Researcher: What is the target?

Modeller: It is a lysozyme inhibitor LprI-like N-terminal domain-containing protein from Acinetobacter, possibly just one domain of it. The site is mostly helical, with bordering loops, and mixes hydrophobic and acidic side chains.

Researcher: The target sequence is: MTAINKLLVLGFCSLLLMNTTHADKVRCTNPNGTTFNEISTCLYEDYQYYDKQLNVVYKKKLSSLSSYKKNKLKQSELKWIKTRDRECNALVDELNYGKESHFAATECKTDMTKERIEFIKNYK

The starting design, a 68-residue minibinder, is: MAIDIDPNASPDLQELVRMYNRFYRKVDKKARSGKGDPKKIRLHLKFLRKYKRELERRQKAEEEARRQ

A model of the two together, with the target as the first chain:
Amino acid sequence: MTAINKLLVLGFCSLLLMNTTHADKVRCTNPNGTTFNEISTCLYEDYQYYDKQLNVVYKKKLSSLSSYKKNKLKQSELKWIKTRDRECNALVDELNYGKESHFAATECKTDMTKERIEFIKNYK
Amino acid sequence: MAIDIDPNASPDLQELVRMYNRFYRKVDKKARSGKGDPKKIRLHLKFLRKYKRELERRQKAEEEARRQ
């Protein structure tokens, strides 16, 4: 009994390690680039991946909603897009943070888009 | 926090760590000044924490590969 429980705990630790590795990896063609343009392209591709997922999830959700809820979600999505772009683009500040502030801005959009995907999935 | 550069890491990884340290230093300077927008500083630090974890993972992976 105790030895079996230890093996199950070790199995869970392995899953946690795999999740940590996958959770931090960006989805892009060249994840090992070191120049500004290479890193920018990689982060933008990562953003595009989740933006595409959001559009798929959004269209699916709309098809399942009443006319009233469909219109509310459409208005919410338009307002949310404006908020995402305004908030994340405001991170761009080369004077105070350098060119790398563009990286943080793109990641901001990716993070907000991931959160929005979950919101849309659970929208009723 | 700045990352200690591993002198045995690949040249590309060392350069990436140098770029991370430069960016971190600018954000940290603004945070310590008391003059920056707290939300913007928090979001920059959030990115930097994620990026630091990835760079440290790459350093450890290269170290393991050298021992094989």

How does it sit?

Modeller: Its first helix lies against the target's T34, Y97, E100 and S101. Its second meets the target's L91, F103 and A104, with lysines reaching E87, E107 and D111. All structures and binding effects here are model predictions, and experiments could show something different.

Researcher: Take that design as the parent, meaning the best so far. Do the binder mutations D12E and H44N improve or worsen predicted binding?

Modeller: Neither; they look neutral, so the parent stays. E12 touches the target's T34 as D12 does. H44 hydrogen-bonds to the backbone of the target's L91 and rests against L91, Y97 and A104, whereas the smaller N44 only grazes them. The contacts don't explain why this costs so little.

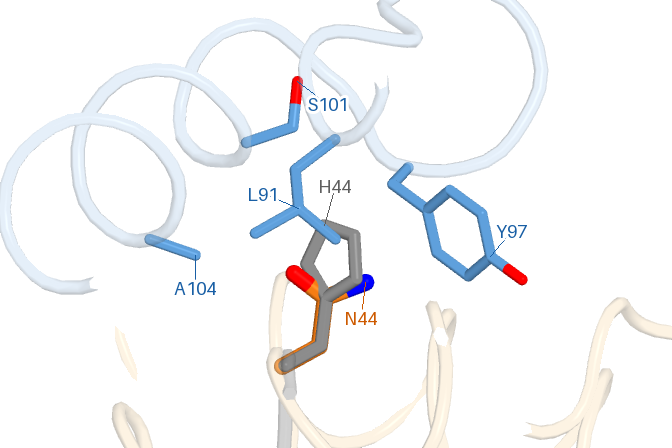
H44N beside the target's L91, Y97, S101 and A104, with the old side chain gray, the new one orange and target residues blue. Dashes in these pictures mark polar contacts in a single prediction; a bond that most other predictions lack is treated as absent in the text.

Researcher: Does the D12Y, K30S mutant gain or lose predicted affinity?

Modeller: It loses a great deal. Y12 reaches the target's P31 as well as T34, while S30 trades a hydrogen bond to the target's N96 for one to Y97. The binder shifts, gaining some contacts but losing R58's bond to the target's P31 backbone. Either mutation could be responsible.

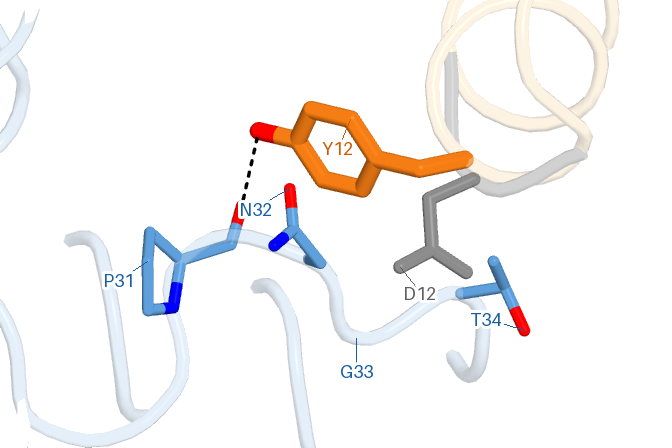
D12Y near the target's P31, N32, G33 and T34, with the old binder laid onto the new pose.

Researcher: Does K39M with F47M outperform the parent?

Modeller: No, it is predicted to underperform badly. M39 gives up the salt bridge to the target's E87. M47 still meets the target's F103, A104 and E107, but a flexible chain may fill that space less well than a flat ring.

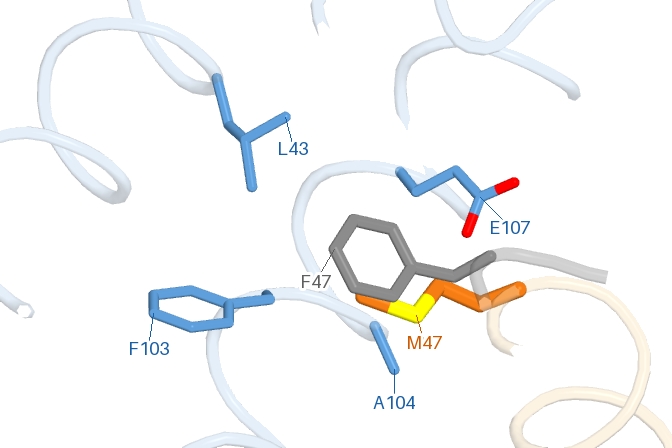
F47M with the target's L43, F103, A104 and E107.

Researcher: Would F47W and R58K strengthen the grip?

Modeller: No, modelled binding stays roughly where it is. W47 covers the same target residues as F47, suggesting room for a larger aromatic ring. K58 keeps the hydrogen bond to the target's P31 backbone and adds one to N32, with no net benefit for the pair.

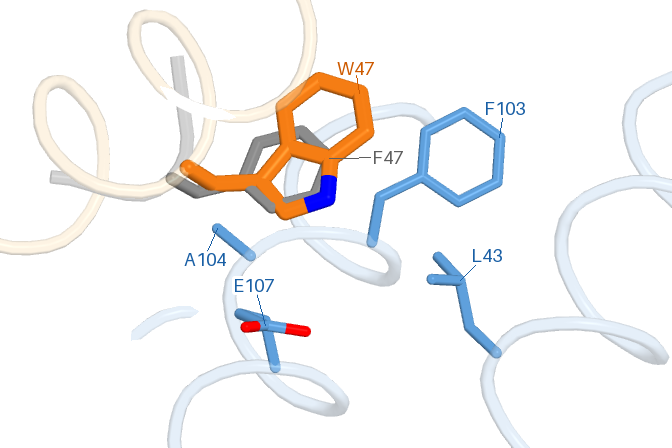
F47W with the target's L43, F103, A104 and E107.

Researcher: Do L16Y and F23K improve or worsen binding?

Modeller: They worsen it sharply in the prediction, leaving no reliable placement for the binder. In the parent, L16 rests on the target's T34 and F23 on E100 and S101. Extra bulk at one position or charge at the other could disrupt that fit.

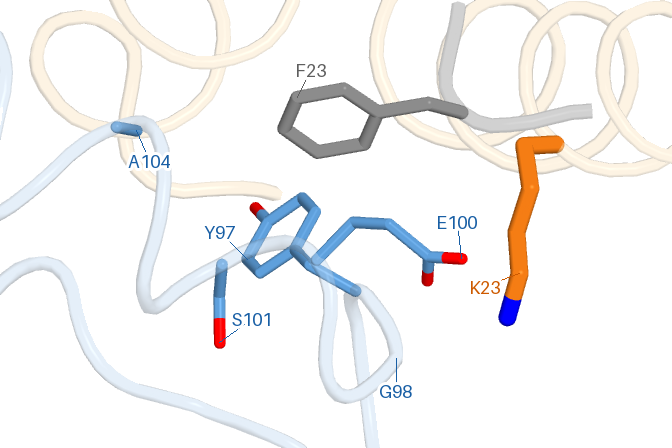
F23K with the target's Y97, G98, E100, S101 and A104.

Researcher: Is affinity gained or lost with F23I and I41W?

Modeller: Much is lost, by prediction. W41 presses against the target's Y97, which I41 only brushes, but I23 keeps just E100 and lets go of S101. A short, branched side chain may be a poor substitute for the ring, even though it is hydrophobic.

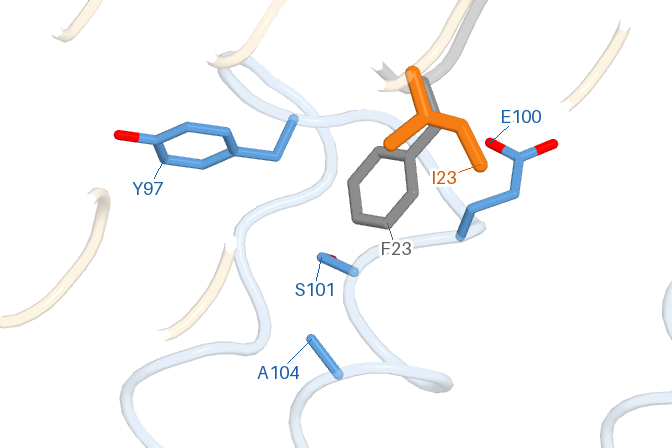
F23I with the target's Y97, E100, S101 and A104.

Researcher: Does the M19F, F23H mutant beat the parent?

Modeller: No, its computed binding is far weaker. Both positions still touch the target's E100, but H23 misses S101, and the binder's V27 and H44 lose the target's Y97 and A104 respectively. Histidine may be too small and polar here, though F19 could also contribute.

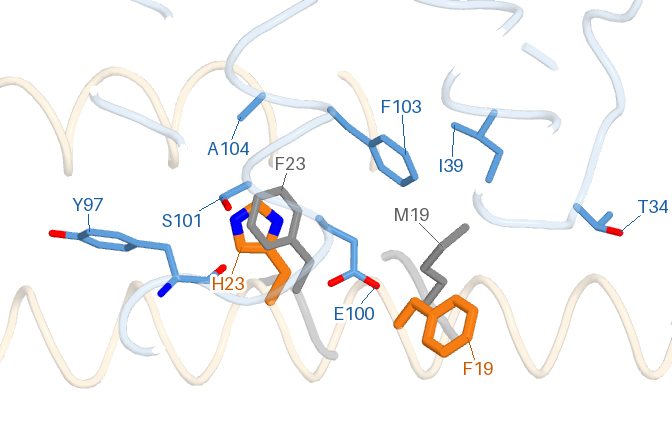
F23H and M19F with the target's T34, I39, Y97, E100, S101, F103 and A104.

Researcher: Would K46S with F47E tighten the hold?

Modeller: No, the predicted hold weakens greatly, and the binder has no dependable pose. The mutations remove the lysine paired with the target's D111 and replace the ring against F103, A104 and E107 with an acid. Negative charge on that partly hydrophobic, partly acidic surface is plausibly unfavorable.

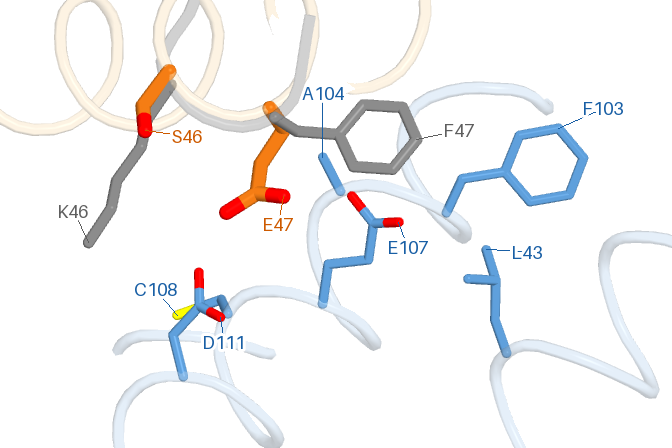
F47E and K46S with the target's L43, F103, A104, E107, C108 and D111.

Researcher: Do K26L and K30Y help or hurt?

Modeller: They are predicted to hurt considerably. Both new side chains still lie against the target's Y97, but Y30 touches N96 without the hydrogen bond, and the binder's K50 loses its salt bridge to D111. Removing positive charge from a binder facing an acidic site may contribute.

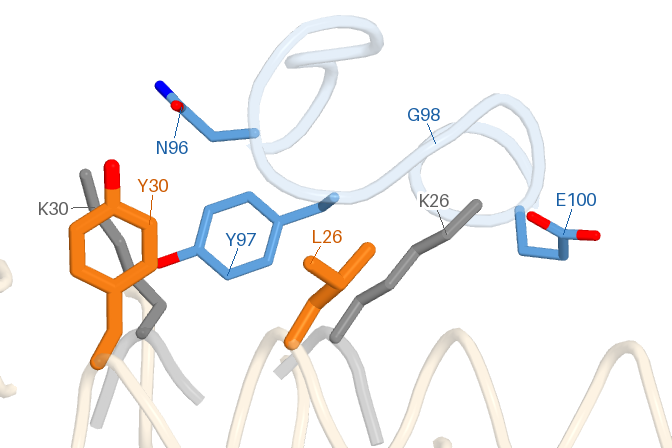
K26L and K30Y with the target's N96, Y97, G98 and E100.

Researcher: Does V27L with K40E gain or lose affinity?

Modeller: It loses heavily in the prediction, with no trustworthy pose. The parent's V27 sits against the target's Y97, and K40 lies along A90 and L91. Leucine might crowd the tyrosine, or glutamate might be repelled by nearby target acids.

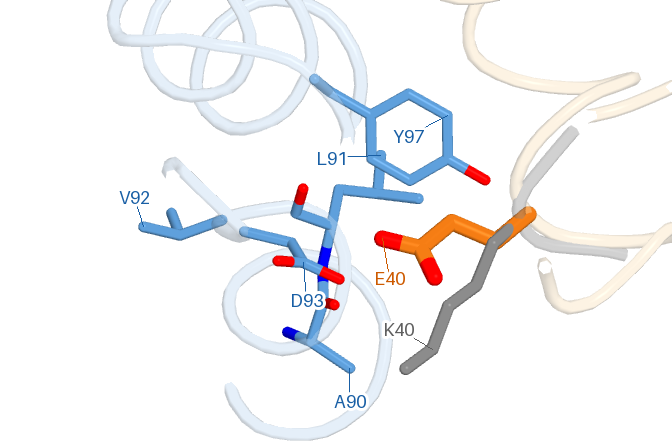
K40E with the target's A90, L91, V92, D93 and Y97, the mutant laid onto the earlier design's pose.

Researcher: Does the F23K, F47H mutant outperform the parent?

Modeller: No, its modelled binding falls far short. K23 hydrogen-bonds to the target's E100 backbone and touches Y97 but leaves S101. H47 keeps the old contacts and bonds to the target's E107, while the binder's K50 loses its salt bridge there. New polar bonds apparently cannot replace the phenyl rings.

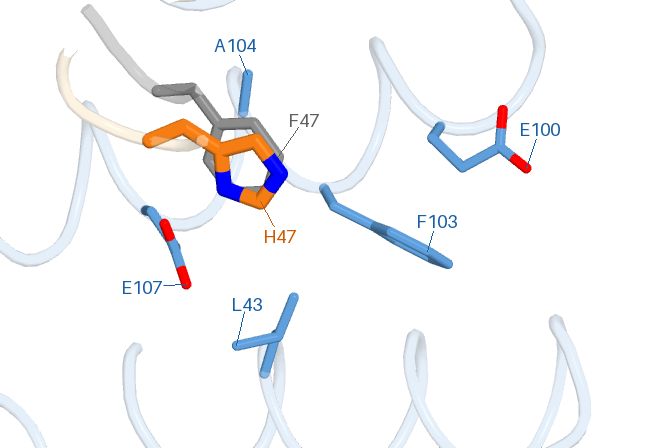
F47H with the target's L43, E100, F103, A104 and E107.

Researcher: Would F47K and R57Y strengthen binding?

Modeller: No, they are expected to weaken it greatly. K47 leaves the target's F103 and pairs with D111, which the binder's K46 and K50 both lose as the pose moves. Position 57 only skims the target either way. Again, removing the large hydrophobic ring at 47 looks costly.

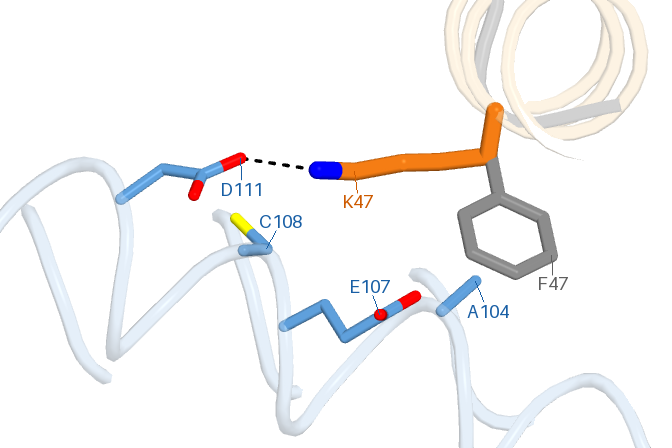
F47K with the target's A104, E107, C108 and D111, the old binder laid onto the new pose.

Researcher: Do K39E and K46S improve or worsen things?

Modeller: Neither; predicted binding is about level. The salt bridges from these positions to the target's E87 and D111 both disappear, so they seem dispensable. That points toward the changes at 47 as the main cause of the earlier losses with K39M and K46S.

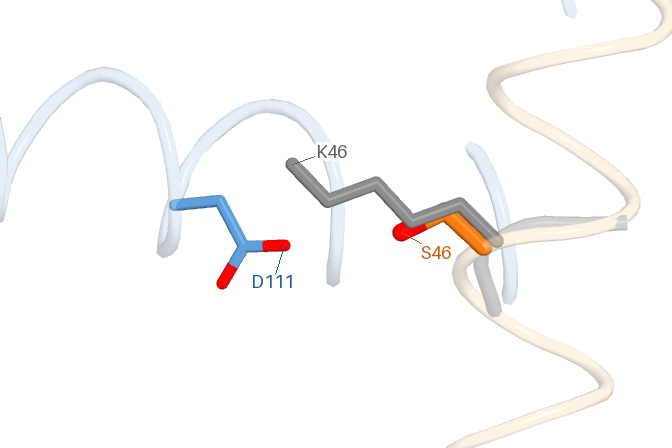
K46S beside the target's D111.

Researcher: Does the L43I, K46L mutant gain or lose affinity?

Modeller: It loses predicted affinity, though less severely than the other losing mutants so far. The binder's I43 touches the target's L91 as leucine does, while L46 drops the D111 salt bridge. Since S46 also lacks that bridge, the cause may be isoleucine's branched shape or a poorly placed hydrophobic L46.

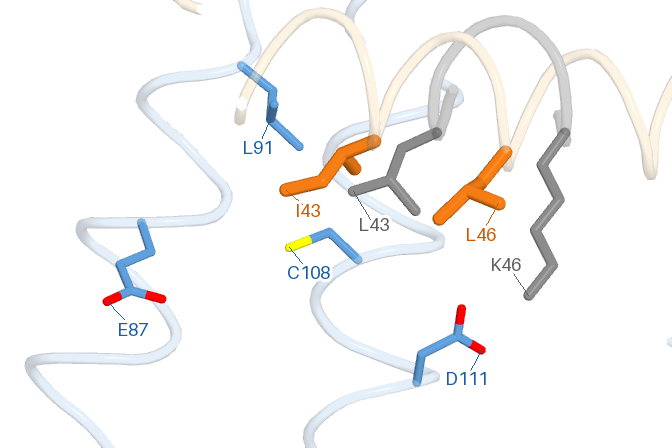
The binder's L43I and K46L with the target's E87, L91, C108 and D111.

Researcher: Does K40R with R53Q outdo the parent?

Modeller: No, they are predicted to perform alike. R40 preserves the long, positive side chain along the target's A90 and L91, and Q53 gives up only a glancing contact with D24. The starting design remains the parent.

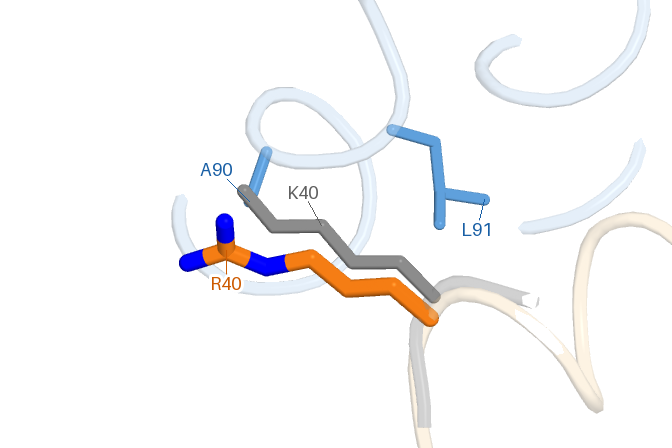
K40R with the target's A90 and L91.

Researcher: Would A2E and E54Q strengthen the grip?

Modeller: Yes, they strengthen predicted binding, and this mutant becomes the parent. Position 2 stays clear of the target, while Q54 now brushes its D24 and V26. Removing an acid near D24 may ease repulsion, but the contacts explain little, and the binder's K50 even comes close to the like-charged target K114.

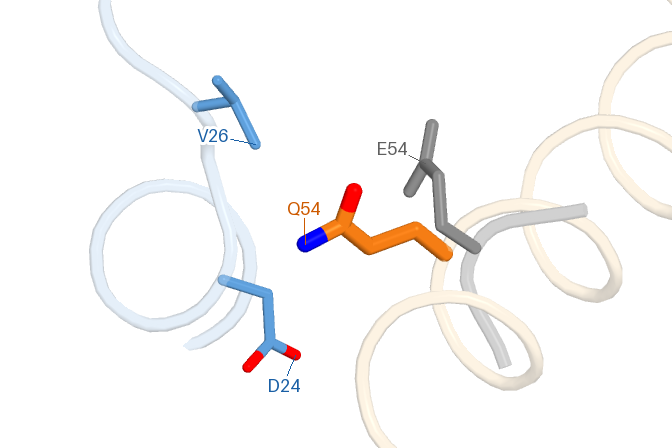
E54Q with the target's D24 and V26.

Researcher: On that parent, do L16A and Y51K improve or worsen binding?

Modeller: They improve it in the prediction, and both carry forward. A16 keeps the target's T34 but releases I39, and K51 grazes G33 and I39 where Y51 has no lasting contact. The binder's Q54 gains a hydrogen bond to the target's P31 backbone, and F47's backbone gains one to E107, while K30 loses its bond to N96. Less bulk may let the binder settle against the loop.

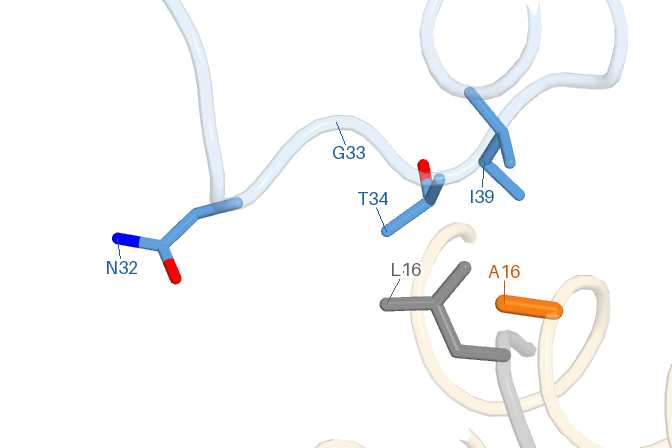
L16A with the target's N32, G33, T34 and I39.

Researcher: Do K51M and R58Q gain or lose affinity against this new parent?

Modeller: They gain predicted affinity and are kept. M51 lightly touches the target's I39 and F103, hydrophobic neighbors that may suit it better than lysine. Q58 still rests on the target's N32 but lacks the backbone hydrogen bond R58 makes there in the parent, while Q54 gains a bond to N32. Neither mutation can take sole credit.

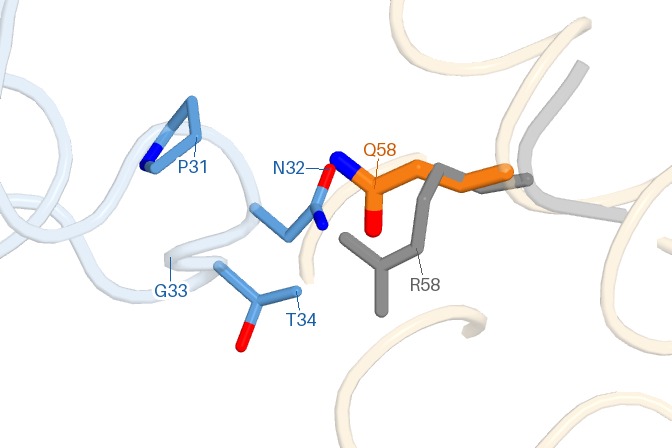
R58Q with the target's P31, N32, G33 and T34.

Researcher: Which design is best overall?

Modeller: That last mutant, carrying A2E, L16A, Y51M, E54Q and R58Q relative to the start. Its predicted binding is far better than the starting design's, and its modelled interface is confident. Its sequence is: MEIDIDPNASPDLQEAVRMYNRFYRKVDKKARSGKGDPKKIRLHLKFLRKMKRQLERQQKAEEEARRQ

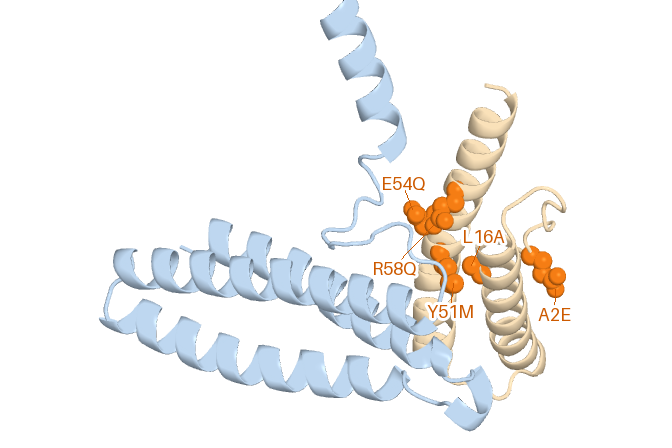
The final complex, with the target pale blue, the binder pale orange and side chains that differ from the start as orange spheres.

Researcher: What does this target want from a binder?

Modeller: The predictions favor large hydrophobic rings at two binder positions: phenylalanine at 23 against the target's E100 and S101, and phenylalanine or perhaps tryptophan at 47 against F103, A104 and E107. Around them, they favor keeping the binder's K26, V27 and K30 on the target's Y97, its L43 on L91, and a long basic residue at 40. Near the target's P31 to T34 loop, the favored combination is a small residue at 16, methionine at 51, and glutamines at 54 and 58.

In the final model, the binder's K50 pairs with the target's E107, and R53 and R57 with D24, while the salt bridges from 39 and 46 appear optional. The predictions argue most consistently against smaller, polar or charged replacements for the two rings, even ones that add a hydrogen bond or salt bridge. Every mutant changes two positions, so each single-residue preference remains an inference.